Minibinder mutations against Falsibacillus GTP cyclohydrolase

The target was GTP cyclohydrolase from Falsibacillus.

Target sequence: MLIVDLDFKHPNQEMEQIHEQHLKFLKKYYENKTFMTSGPKLSANGGIIVAGNISRARLEEILKEDPYYQNGFMEFRIIEFSSTLVSSDIGVFFQEEIV

Starting minibinder: MRRRSAAERRERERNRERAARLLEFVLRNVRRRKKGGIREEGEPLIRLMLSAVREGKFEDAEARYREAKDFFAENDPFLFIYLMQAWSLFKRAQ

Here is the predicted structure of the unmutated complex.
């Protein structure tokens, strides 16, 4: 399992002009289930993405496709962890990586 | 005239709900701000937009967004990002 910790850098109104492209990027990786969930950090300075079944190196390549990253509006770090305890309600998400 | 599918209606409803939740997140954060009158001037702007979004009033929400975005882009650019994202979600809910 991979956790992406995103920080916004120097946000301004120009981000509105590229936001549609950012949404297309997110849609791509939600549809192929690389991204499982995401949302704002409660500190209101960035966001979290939960990603699965992917190498750290491949996820780094993917995150660099984000128009926000390409335009210098964000940076990220990736935290890898092994899921050893899982709720019964979400266990299917941690057992899945069969195609 | 083509009727929207059930899936399209569910997506639009989700987007409106997501917009409202994101504005609630912005409102909570503006209430914590102590700097430069952000709470006093920003809170009413967010409350008015949130009300318009909850009621599905597109033109009212748009007018409130335009006013709020100028204030937050100047005074709290980080909250501006979430405000802009909420507006994007609401537009997709139309």

All structures and binding effects described here were computed, and only experiments could confirm them.

The first step changed Asn29 to Trp in binder helix 1, where Asn had only grazed target Leu42 and Ala44. The mutation was predicted to diminish binding and was dropped. Trp rested on both residues and hydrogen bonded to the Leu42 backbone, but binder Phe25 lost contact with target Lys41 and Ala44, suggesting that the large ring disturbed its neighbour.

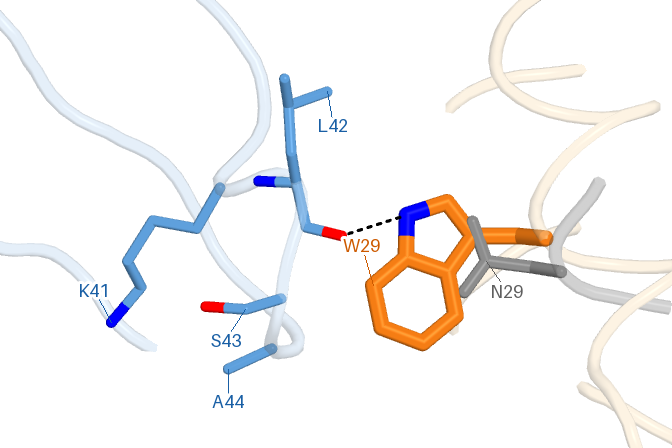
Asn29 to Trp near target Leu42 and Ala44, with the old side chain gray, the new one orange and target residues blue. Dashes in these pictures mark polar contacts in a single prediction; a bond that most other predictions lack is treated as absent in the text.

Phe78 to Tyr added a hydroxyl to a helix 4 ring that lay against target Phe8, Pro11 and Asn45. Predicted binding hardly changed, and Phe stayed. Tyr met the same residues, so the hydroxyl apparently added nothing useful.

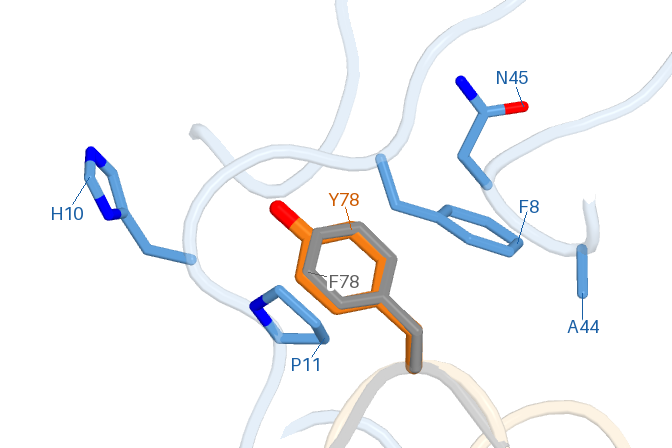
Phe78 to Tyr beside target Phe8, Pro11 and Asn45.

Tyr82 to Leu, also in helix 4, replaced a side chain that touched target Phe8, Pro40 and Ala44 and hydrogen bonded to the Gly46 backbone. The variant was about equal by the score and was not adopted. Leu retained only Pro40 and Ala44, which suggested that nonpolar contact there could suffice without the hydrogen bond.

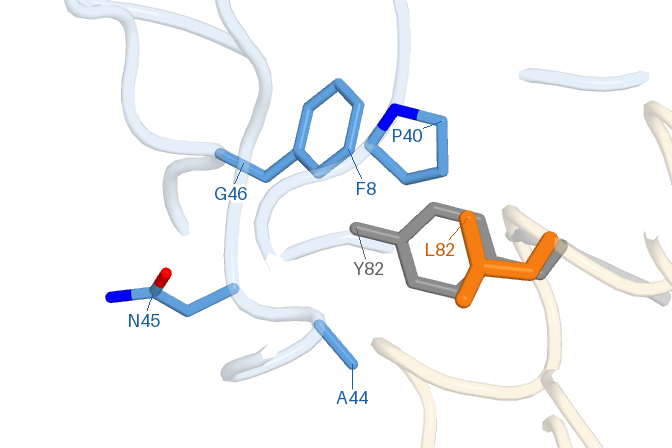
Tyr82 to Leu among target Phe8, Pro40, Ala44 and Gly46.

The next step combined Leu22 to Phe, Pro77 to Phe and Tyr82 to Ser. Leu22 in helix 1 had brushed target Pro40, Pro77 in helix 4 had rested on target Pro11, and Tyr82 had covered the patch around target Phe8 and Pro40. The result was far inferior by the score and was discarded. It could not be placed reliably on the target. Shrinking position 82 to a polar side chain may have hurt, but no mutation could be blamed individually.

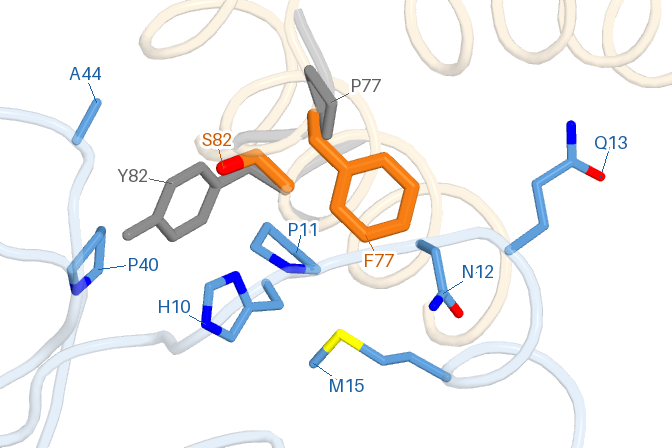
Pro77 to Phe and Tyr82 to Ser, overlaid on the earlier pose near target Pro11, Pro40 and Ala44.

Met84 to Asn altered a helix 4 residue lying across target Met15, Glu16 and His19. This variant was expected to be a much weaker binder, so Met remained. No dependable complex emerged; possibly the amide was costly to bury without suitable hydrogen bond partners.

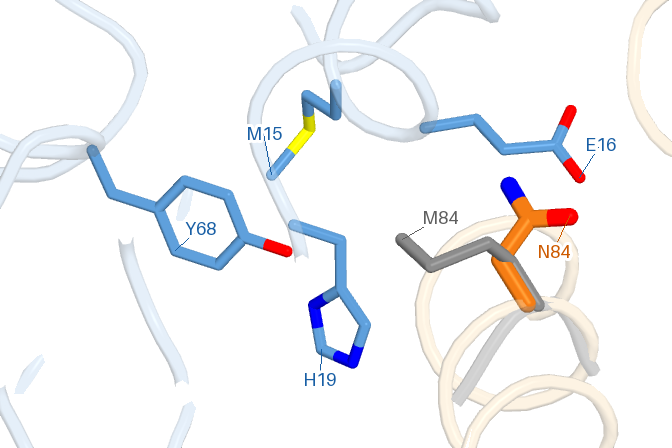
Met84 to Asn, overlaid on the earlier pose near target Met15, Glu16 and His19.

Ile81 to Glu introduced a charge where helix 4 met target Phe8, Pro11 and Met15. It was predicted to diminish binding sharply and was rejected. The binding arrangement became uncertain, plausibly because a carboxylate would have to shed water among nonpolar side chains.

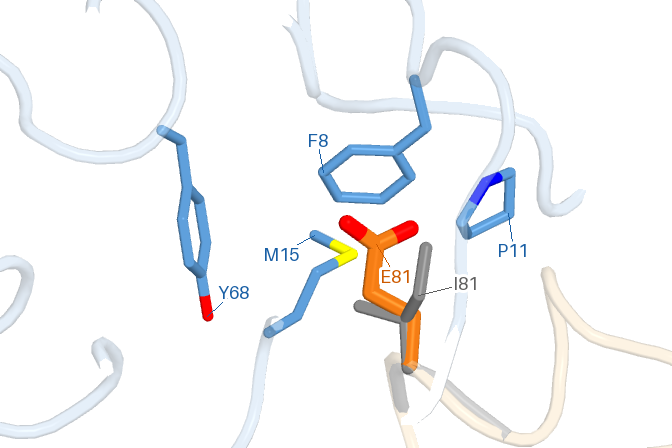
Ile81 to Glu, overlaid on the earlier pose near target Phe8, Pro11 and Met15.

Farther along helix 4, Arg92 to Met removed a salt bridge with target Glu20. Expected binding was about the same, and the working design kept Arg. Met just reached target Leu23, while binder Met84 lost contact with target Met15. The salt bridge appeared dispensable.

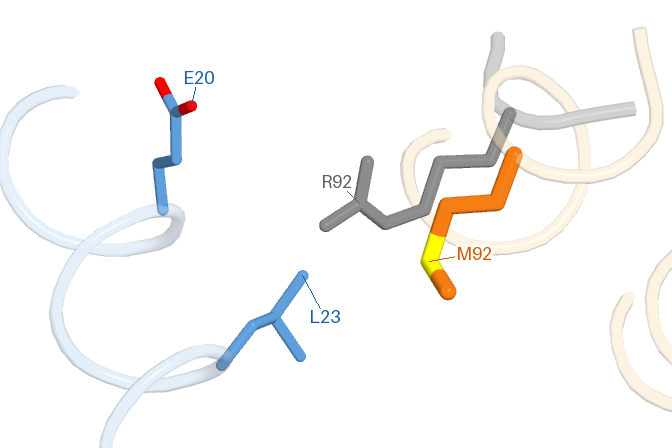
Arg92 to Met beside target Glu20 and Leu23.

Met84 to Gly deleted the side chain spanning target Met15, Glu16 and His19. The mutation was predicted to boost binding and entered the working design. Gly only skimmed His19, but contacts formed elsewhere: binder Leu22 met target Pro40, binder Leu89 met target Leu23, and binder Gln85 hydrogen bonded to target Tyr68. Removing bulk probably let the binder settle closer, without the polar group that Asn had introduced.

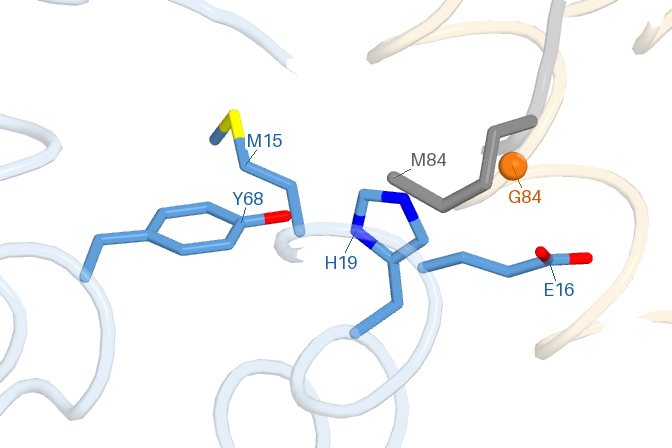
Met84 to Gly near target Met15, Glu16, His19 and Tyr68.

Ile81 to Val and Tyr82 to Phe were tried together. Ile had contacted target Phe8, Pro11 and Met15, and Tyr had contacted target Phe8, Pro40, Ala44 and Gly46. Superior by the score, the pair was carried forward. The nonpolar contacts survived, while the Gly46 hydrogen bond disappeared. Slightly smaller side chains may have fitted more comfortably, though their contributions could not be separated.

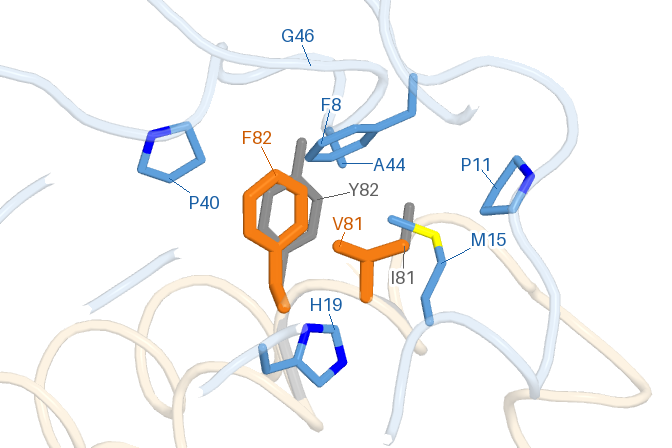
Ile81 to Val and Tyr82 to Phe against target Phe8, Pro11, Met15 and Pro40.

Lys69 to Gly came with Phe82 to Met. Lys69 in helix 3 had formed a salt bridge with target Glu16, and Phe82 had covered target Phe8, Pro40 and Ala44. The combination was expected to be a far weaker binder and was set aside. The binder shifted, and neither new residue held a steady contact. Losing the charge, losing the ring or loosening the helix with Gly could each have contributed.

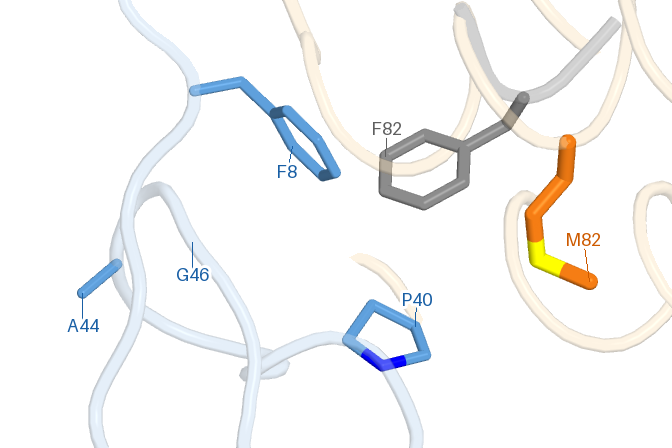
Phe82 to Met near target Phe8, Pro40, Ala44 and Gly46.

Lys69 to His and Ala73 to Gln changed the helix 3 residues touching target Glu16 and Gln13, respectively. Together they were predicted to diminish binding greatly, and neither was kept. Modelling gave no trustworthy arrangement. His, shorter and mostly neutral, was probably a poor substitute in the salt bridge, although Gln may also have mattered.

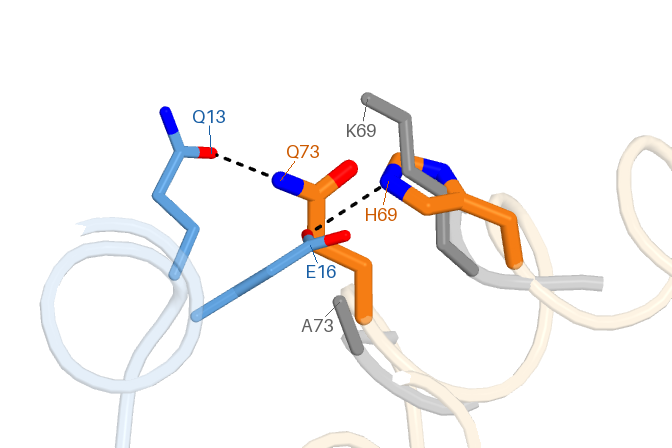
Lys69 to His and Ala73 to Gln near target Gln13 and Glu16.

Phe80 to Trp enlarged a helix 4 ring resting on target Asn12 and Gln13. By the score the variant was far inferior, and Phe was retained. Trp additionally reached target Pro11 and Glu16, but binder Ala73 lost touch with Gln13. Crowding was possible, though the contacts did not explain so large a drop.

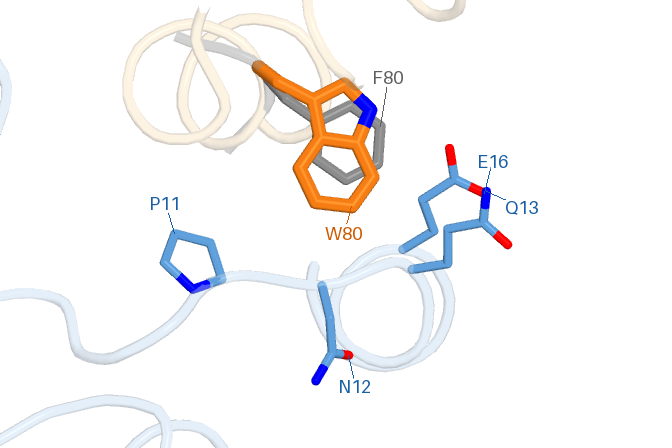
Phe80 to Trp against target Pro11, Asn12, Gln13 and Glu16.

In helix 3, Tyr65 to Phe removed the hydroxyl that hydrogen bonded to target Glu16. A much weaker binder was expected, so Tyr stayed. Phe made only faint contact with Glu16, which pointed to the lost hydrogen bond as the cause.

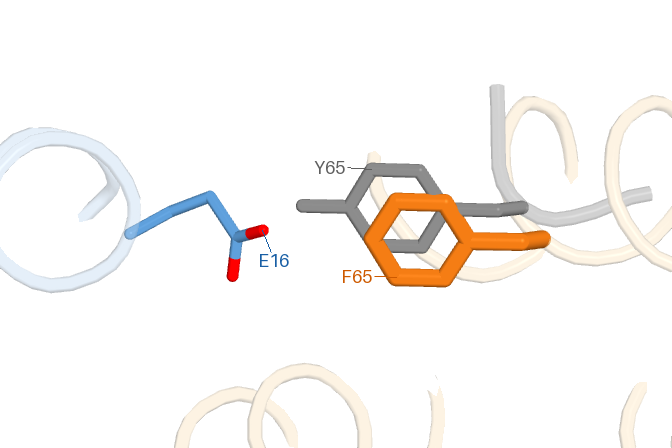
Tyr65 to Phe beside target Glu16.

Ala73 to Ile enlarged the small residue that touched target Gln13. The mutation was predicted to diminish binding severely and was dropped. Ile contacted target Glu16 instead. Its branching close to the backbone may have suited neither the helix nor the available space.

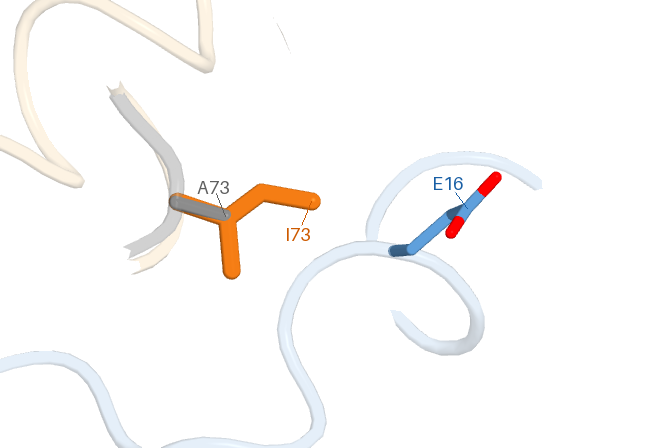
Ala73 to Ile near target Glu16, with the old binder overlaid on the new pose.

Arg92 to Met was then tried on the working design carrying Val81, Phe82 and Gly84. Here Arg still paired with target Glu20 but also lay near the positive charges of target Lys24 and Lys27. The variant was superior by the score and became the working design. Met settled against target Leu23. Relief of charge repulsion, which was not evident in the earlier step, and fuller nonpolar contact probably explained the difference.

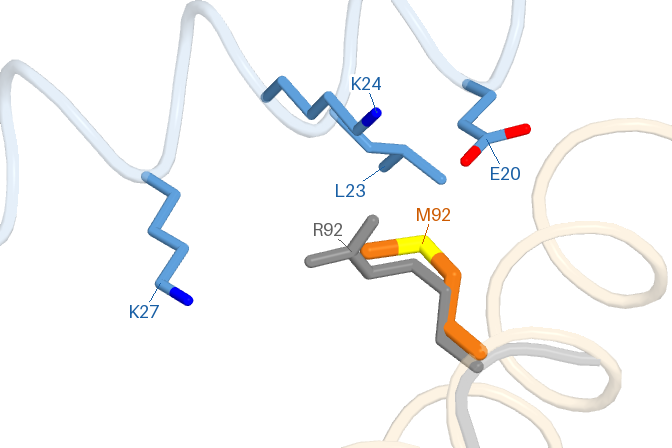
Arg92 to Met among target Glu20, Leu23, Lys24 and Lys27.

Another step combined Asn15 to Asp, Glu24 to Arg and Ala73 to Leu. The first two residues, in helix 1, had made no lasting target contact, while Ala73 had touched target Gln13. The variant was expected to be a stronger binder, and all three mutations were kept. Asp15 formed a salt bridge with target Lys27, Arg24 found no steady partner, and Leu73 lay against target Asn12 and Gln13. Binder Met92 gained contact with target Glu20 and Lys27, although binder Arg18 now brought a like charge near that lysine. The new salt bridge may have helped, as may Leu branching farther from the backbone than Ile, but neither was tested alone.

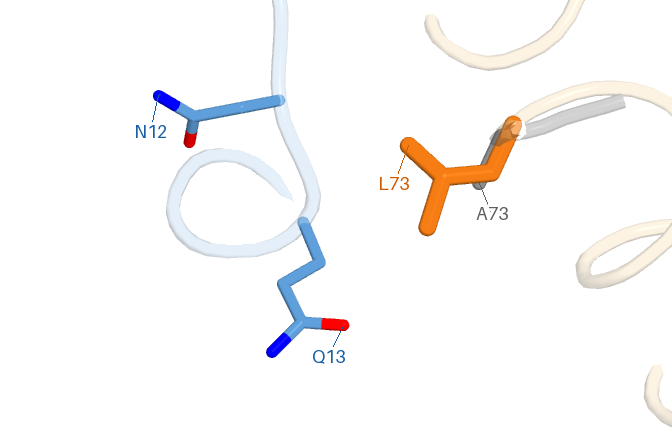
Ala73 to Leu against target Asn12 and Gln13.

That design was the best overall and far superior to the start by the score, with a confidently predicted interface. Its new residues were Asp15, Arg24, Leu73, Val81, Phe82, Gly84 and Met92.

Final sequence: MRRRSAAERRERERDRERAARLLRFVLRNVRRRKKGGIREEGEPLIRLMLSAVREGKFEDAEARYREAKDFFLENDPFLFVFLGQAWSLFKMAQ

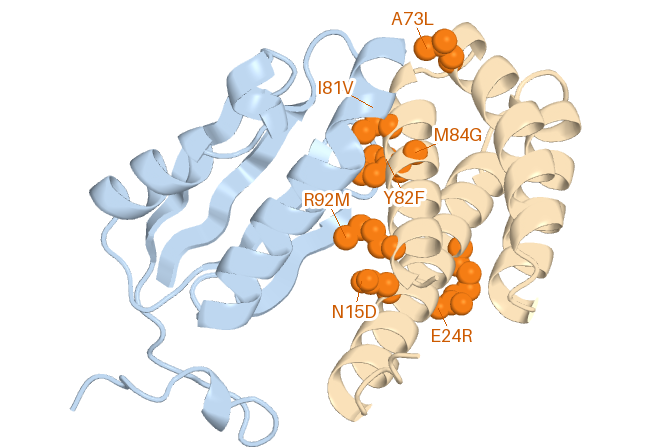
The final complex, with the target pale blue, the binder pale orange and side chains differing from the start as orange spheres.

Overall, the predictions favored a nonpolar core, with binder Pro77, Phe78, Val81 and Phe82 covering target Phe8, Pro11, Met15, Pro40 and Ala44, and binder Leu22 and Phe25 alongside at Pro40. They preferred Gly at position 84, with binder Gln85 and Leu89 reaching target Tyr68 and Leu23. Target Glu16 was best served by the Tyr65 hydroxyl and, probably, the Lys69 charge. Near target Lys27, the best design offered neutral Met92 and acidic Asp15, and beside target Gln13 it accommodated Leu73.

The predictions argued against Glu at binder position 81, Asn at 84, Phe at 65, Ile at 73 and Trp at 29 or 80. A close fit with suitable charges seemed to matter more than added bulk.